Biochemist: The target is the UPF0102 protein DC011_03305, from the Bacteroidota/Chlorobiota group.

Target sequence: MTTKQELGAIGEATAADYLVDKGWTLLEQNYHFEKSEVDLVAYDGFCIVFVEVKTRQSTEFGYPDEGLSDGQLRRIQKAGAAWIYERKMDPSPTRVDLIGIVMDPGSDLPPVIEHLEGVDR

Starting binder: MSKKEAIKEANKEINKASWRGDYEKLRSLLISSITEVIEEVEDEELRKEFEKLLKKVKKFSEKDMKKKKKKRVKIVYKTAYLFIRLINLLSQ

Backbone model:
């Protein structure tokens, strides 16, 4: 019995594990600035990457074809800019990525992960 | 294992230790990995940056790693950043 809130948290942890296994550096988790937020902040060796994680159970039809709405993107970029300022990070290019995860927490099946890089383009 | 691959592997283990909260291992990996690369860095400016970072890490205790998340993350980020710069120089 998994709530939407619990599913989201599991999905974010899954995305973080995925990025670390790729050799990325995790810089932040669940950063909030005013009414905006960034699920994960990471460094891929070139860009500081602001990551949105969307998690769904397999009971939905098809794999969701998810872009970010203009509003979602603006909120992520606002929180990302605030994060860079607050942390006084060295200059690096930035990017916004989307990680889609389909999983059933009670299943032995591995999660399905789709990583869309540069959705802010 | 090549020098570049060893640096990439060290960075991956550092990031894993940081993410998993194994701060004793994190501190140990940071100190050992940075100490090893300093001897191999030919670029004077990059070597100085590694030396400055190593001094900072040595002053940053395991308890500091646990308590001071912002500083811990900046140390891990700076390590990755300098390792990538070194890998790029080794690729020339």
């Amino acid at each position: 019995m998994t709530t939407k809130q619990e599913l989201g948290a599991i999905g974010e942890a899954t995305a973080a594990d995925y990025l670390v296994d790729k050799g990325w550096t995790l810089l932040e988790q669940n950063y909030h600035f005013e009414k905006s937020e960034v699920d994960l902040v990471a460094y891929d060796g070139f860009c500081i990457v602001f990551v949105e994680v969307k998690t769904r159970q397999s009971t939905e039809f098809g794999y969701p074809d998810e872009g970010l709405s203009d509003g979602q993107l603006r909120r992520i970029q606002k929180a990302g800019a605030a994060w860079i300022y607050e942390r006084k990070m060295d200059p690096s290019p930035t990017r916004v990525d989307l990680i889609g995860i389909v999983m059933d927490p009670g299943s032995d099946l591995p999660p399905v992960i789709e990583h869309l890089e540069g959705v802010d383009r | 294992m090549s020098k570049k691959e060893a640096i990439k592997e060290a960075n991956k283990e550092i990031n894993k230790a940081s993410w998993r909260g194994d701060y004793e291992k994190l501190r140990s990996l940071l100190i050992s990995s940075i100490t090893e690369v300093i001897e191999e860095v030919e670029d004077e400016e990059l070597r100085k940056e590694f030396e400055k970072l190593l001094k900072k890490v040595k002053k940053f205790s395991e308890k500091d790693m646990k308590k001071k998340k912002k500083k811990r993350v900046k140390i891990v980020y700076k390590t990755a950043y300098l390792f990538i710069r070194l890998i790029n120089l080794l690729s020339q």

Structural biologist: All the structures and binding effects here come from computation, not measurement.

Biochemist: Characterise the effect of the binder mutation A80->G.

Structural biologist: Predicted binding suffers badly. In the parent, our best design so far, A80 sits in helix 5 and rests against Y43 on a target strand. Glycine removes that methyl group, but the variant has no reliable pose, so the cause is uncertain.

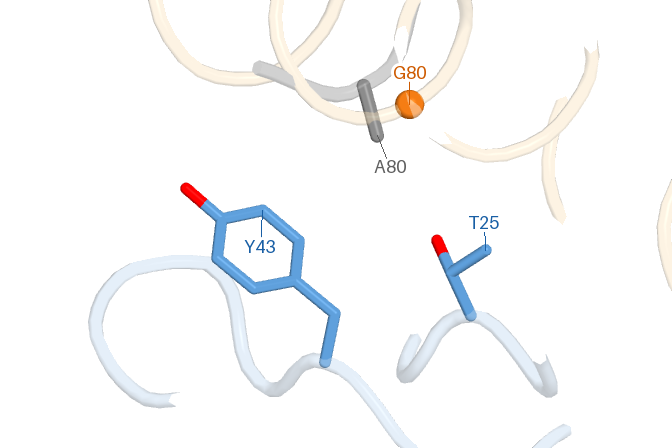
A80->G near target T25 and Y43, with the old side chain gray, the new one orange and target residues blue. Throughout, dashed lines are the polar contacts of just the one model drawn; a bond that most other predictions lack is treated as absent in the text.

Biochemist: Is W19->L a poorer binder than the parent?

Structural biologist: Yes, it is predicted to be poorer. From binder helix 1, W19 lies against target A16, V20, L26 and Q29 and hydrogen-bonds to D17. Leucine keeps only the A16 contact, probably because it lacks both the broad ring and its NH donor.

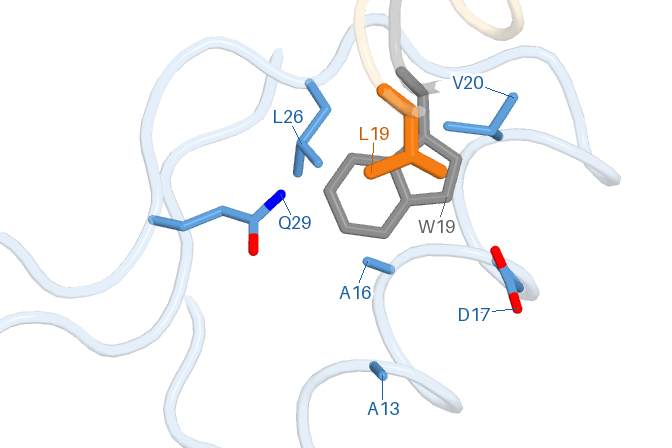
W19->L with target A16, D17, V20, L26 and Q29.

Biochemist: Does A80->P tend to improve or spoil binding?

Structural biologist: It spoils predicted binding severely, leaving no dependable pose. Proline lacks the backbone NH a helix needs, so it may distort helix 5 where alanine meets target Y43.

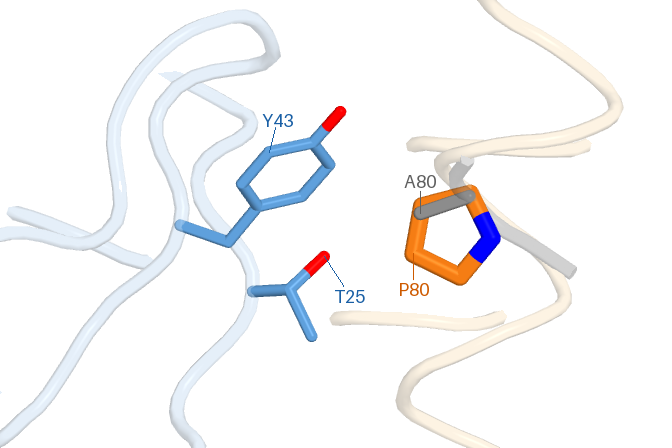
A80->P laid onto the parent's pose, near target T25 and Y43.

Biochemist: Judge I84->L: does binding drop?

Structural biologist: Yes, predicted binding drops steeply. Binder I84, further along helix 5, touches G45 in a target loop, while the leucine variant cannot be placed with confidence. Leucine is equally large but branches further from the backbone, so shape may matter here.

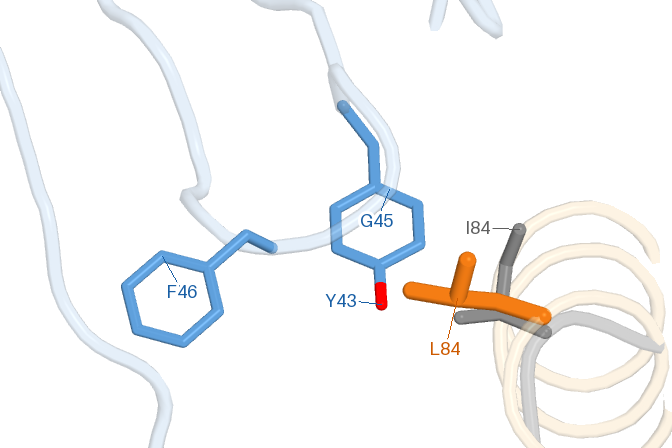
I84->L beside target Y43, G45 and F46.

Biochemist: If V73->F were built, would it beat the parent?

Structural biologist: Probably not; it is expected to fall short. V73, in binder helix 5, sits against target L27. Phenylalanine reaches L26 as well, but binder Y81 loses its contact with target Y43. Despite new contacts with target D21 and D90, the larger ring may seat the helix less well.

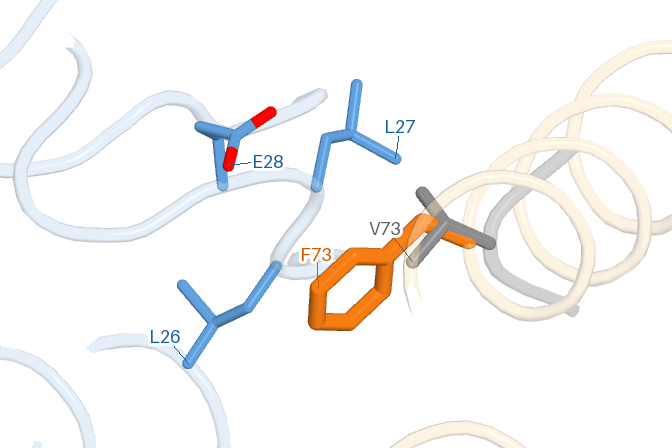
V73->F with target L26, L27 and E28.

Biochemist: And what is the effect of V73->A?

Structural biologist: Modelled binding suffers. Alanine only grazes target L27, and added contacts from binder K74 and Y77 to target M89 and D90 don't compensate. With both a larger and a smaller residue faring worse, valine seems well sized for this spot.

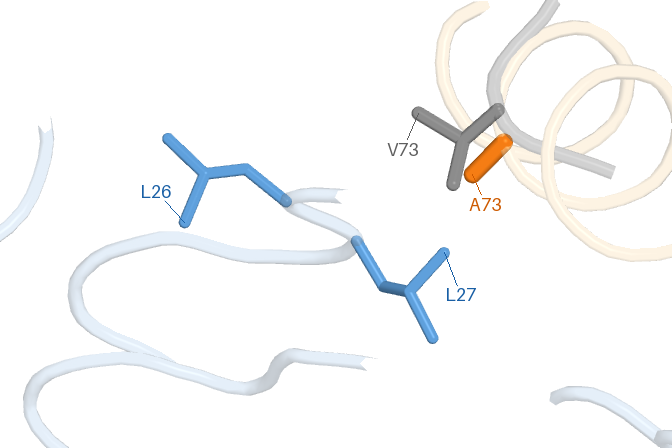
V73->A beside target L26 and L27.

Biochemist: Is Y77->I a poorer binder than the parent?

Structural biologist: Far poorer, by prediction, with no trustworthy pose. Y77, in binder helix 5, nestles among target L27, Y43 and M89 and hydrogen-bonds to S92. Isoleucine is hydrophobic, but presumably cannot replace the ring's reach, and it has no hydroxyl.

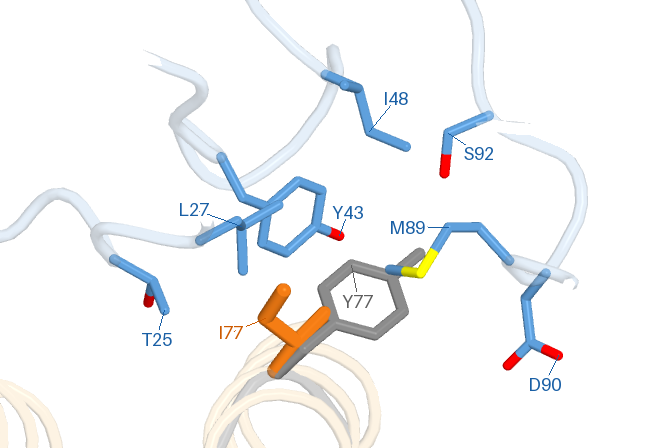
Y77->I laid onto the parent's pose, among target L27, Y43, M89 and S92.

Biochemist: Does N15->Y help or harm binding?

Structural biologist: It does great harm in the prediction. N15, in binder helix 1, lies against target T25 and hydrogen-bonds to it. The variant has no convincing pose; tyrosine may be too bulky for a place that suits a small amide.

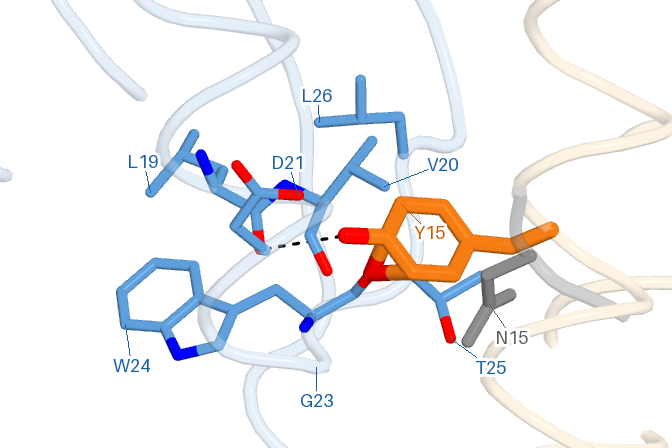
N15->Y near target G23, W24 and T25.

Biochemist: Judge Y77->M: does binding drop?

Structural biologist: Yes, computed binding drops sharply, again without a reliable pose. Methionine is long and flexible, but offers neither a flat ring for target L27, Y43 and M89 nor a hydroxyl for S92, which may explain the loss.

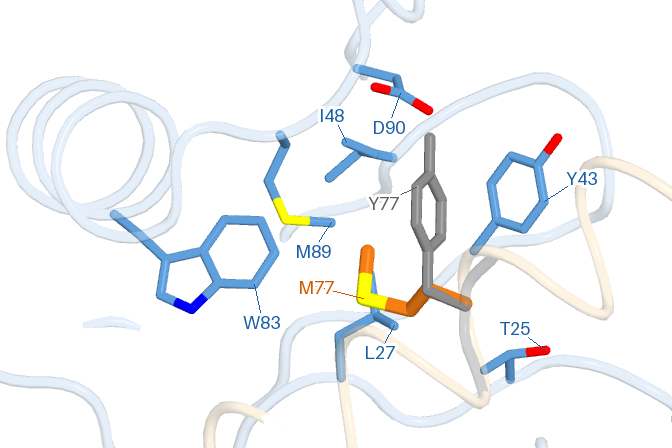
Y77->M laid onto the parent's pose, among target L27, Y43 and M89.

Biochemist: Would K74->F beat the parent?

Structural biologist: Probably not; it is predicted to bind less well. K74, in binder helix 5, hydrogen-bonds to the backbone of target R87. Phenylalanine's side chain cannot donate that bond and finds no lasting contact of its own.

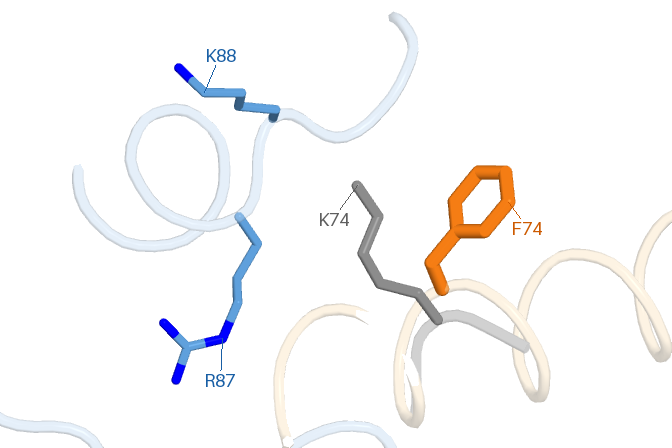
K74->F near target R87 and K88.

Biochemist: Characterise the effect of Y77->F/I84->T.

Structural biologist: Predicted binding is essentially unaltered, so the parent stays. Binder F77 loses the hydrogen bond to target S92, but keeps L27, Y43 and M89 and adds I48. Binder T84 touches target G45, as isoleucine does. Both mutations could be harmless, or their effects could cancel.

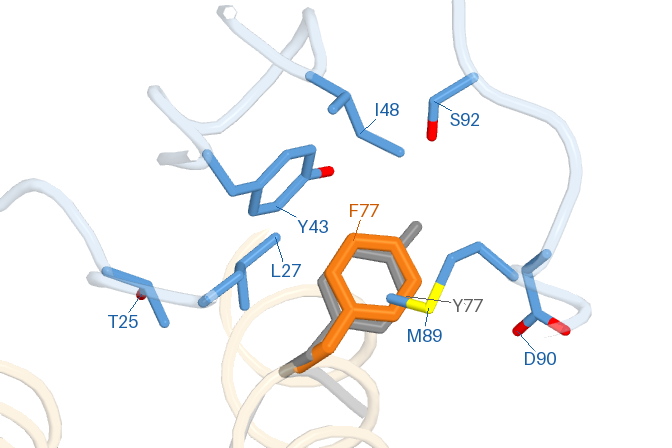
Y77->F among target L27, Y43, I48, M89 and S92.

Biochemist: Is A80->G/Y81->K a poorer binder than the parent?

Structural biologist: No, it is predicted to be better, and it becomes the parent. Binder G80 only brushes target Y43. Next door, K81 keeps the tyrosine's contact with Y43 and adds a hydrogen bond to the backbone of target P91, a pairing that suits lysine's hydrocarbon stem and charged tip. Binder N15 also gains target G23 and W24, and binder K74 gains M89. Since A80->G alone fares so poorly, lysine appears to make the difference, but it is untested without the glycine.

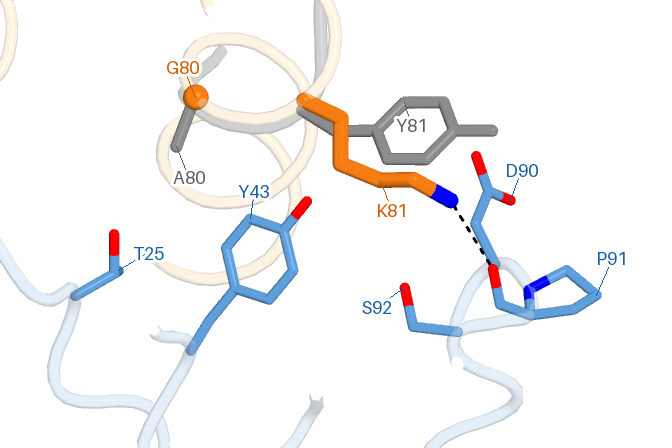
A80->G/Y81->K with target Y43, D90 and P91.

Biochemist: Does I84->T on its own improve or spoil this parent?

Structural biologist: It improves predicted binding and is carried forward. Where isoleucine simply rests on target G45, threonine hydrogen-bonds to that residue's backbone and touches F46. It keeps the branching near the backbone that leucine lacks, and its hydroxyl probably suits the loop's polar main chain.

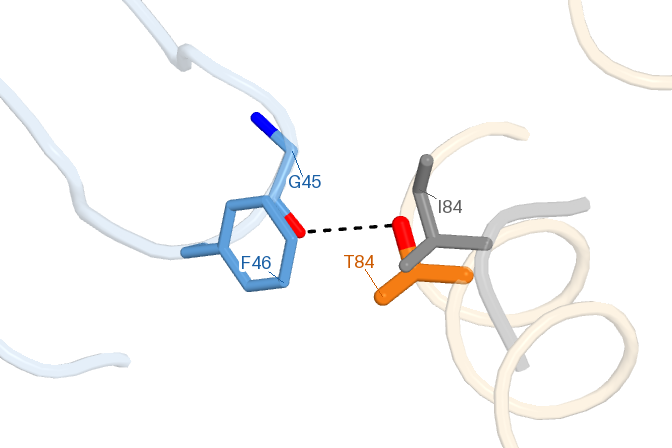
I84->T beside target G45 and F46.

Biochemist: Judge K12->S/Y77->W: does binding drop?

Structural biologist: Yes, modelled binding drops a long way. K12, in binder helix 1, hydrogen-bonds to the backbone of target D21 and touches G23, whereas serine just skims V20. Binder W77 keeps most of the tyrosine's packing, but loses target I48 and the hydrogen bonds to S92 and the D90 backbone. Binder K81 trades its bond to target P91 for a salt bridge with D90. Both sites lose polar contacts, so neither mutation can be singled out.

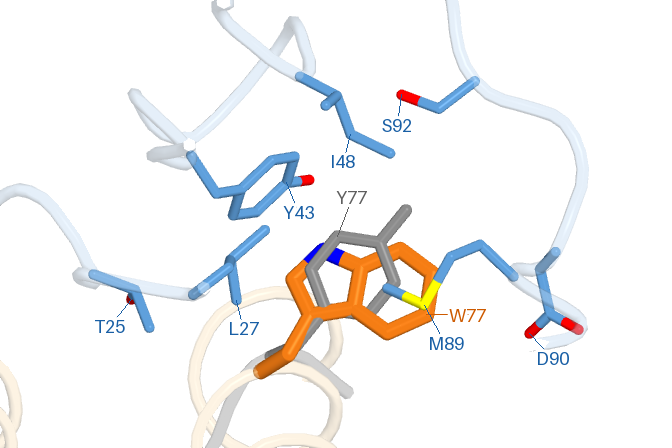
Y77->W among target L27, Y43, I48, M89, D90 and S92.

Biochemist: If S18->L were built, would it beat the parent?

Structural biologist: Most likely, yes, on the prediction, and it becomes the new parent. S18, in binder helix 1, has no persistent contact with the target. Leucine makes only glancing contact with target T25 and L26, and binder R20 loses a salt bridge with target D21, so the contacts don't explain the gain. Leucine's stronger preference for helices might contribute.

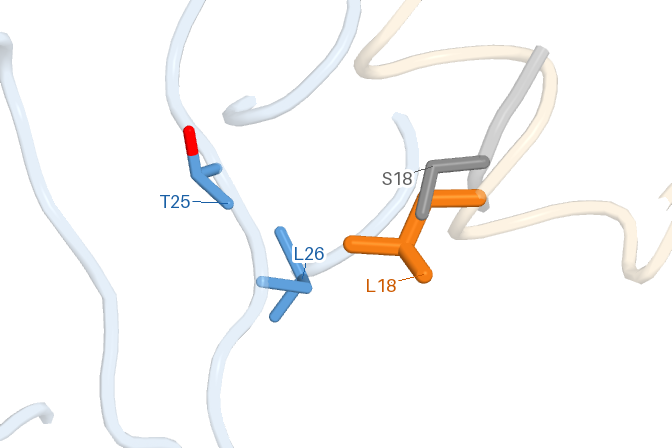
S18->L near target T25 and L26.

Biochemist: Characterise the effect of Y77->F in this parent.

Structural biologist: Predicted binding suffers heavily, and no reliable pose emerges. Binder Y77 here contacts target L27, Y43, I48, M89 and D90, with hydrogen bonds to S92 and the D90 backbone. Phenylalanine removes only the hydroxyl, which suggests that group matters greatly in this design. The earlier, neutral variant also has F77 and T84, but differs at binder positions 18, 80 and 81, so the cost seems to depend on context.

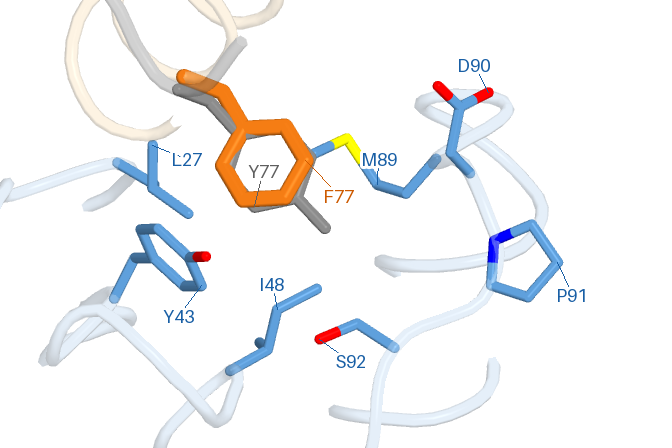
Y77->F among target L27, Y43, M89, D90 and S92.

Biochemist: Which design is best overall?

Structural biologist: The one carrying S18->L/A80->G/Y81->K/I84->T. It is predicted to bind far better than the starting design, and its interface is modelled with confidence.

Final binder: MSKKEAIKEANKEINKALWRGDYEKLRSLLISSITEVIEEVEDEELRKEFEKLLKKVKKFSEKDMKKKKKKRVKIVYKTGKLFTRLINLLSQ

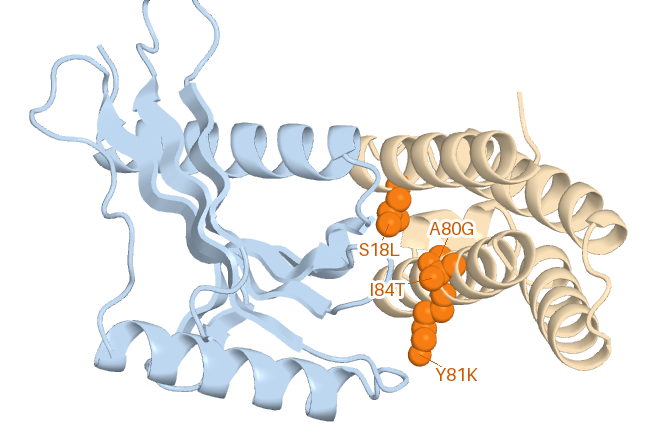
The final complex, with the target pale blue, the binder pale orange and side chains that differ from the start as orange spheres.

Biochemist: So what does this target want from a binder?

Structural biologist: The predictions favor two helices that combine snug packing with hydrogen bonds, many to the target's backbone. On binder helix 1, they favor tryptophan at 19, spanning target A16, V20, L26 and Q29 and bonding to D17, and a small amide at 15 for G23 and T25. Leucine is preferred to serine at 18. Lysine at 12 reaches the target's D21 backbone, though its contribution is not isolated.

On binder helix 5, they favor tyrosine at 77, with its ring among target L27, Y43, I48 and M89 and its hydroxyl available to the loop holding D90 and S92. Around it belong a medium-sized hydrophobe at 73 for target L27, and hydrogen-bond donors for the target's loop backbones: lysine at 74 for R87 and K88, lysine at 81 for P91, and threonine at 84 for G45.

In the binder, the predictions argue against shrinking 19, putting aromatic bulk at 15, 73 or 74, trimming 73 to alanine, or replacing Y77, especially with a non-aromatic residue. They also disfavor leucine at 84, proline at 80, and glycine at 80 unless lysine accompanies it at 81.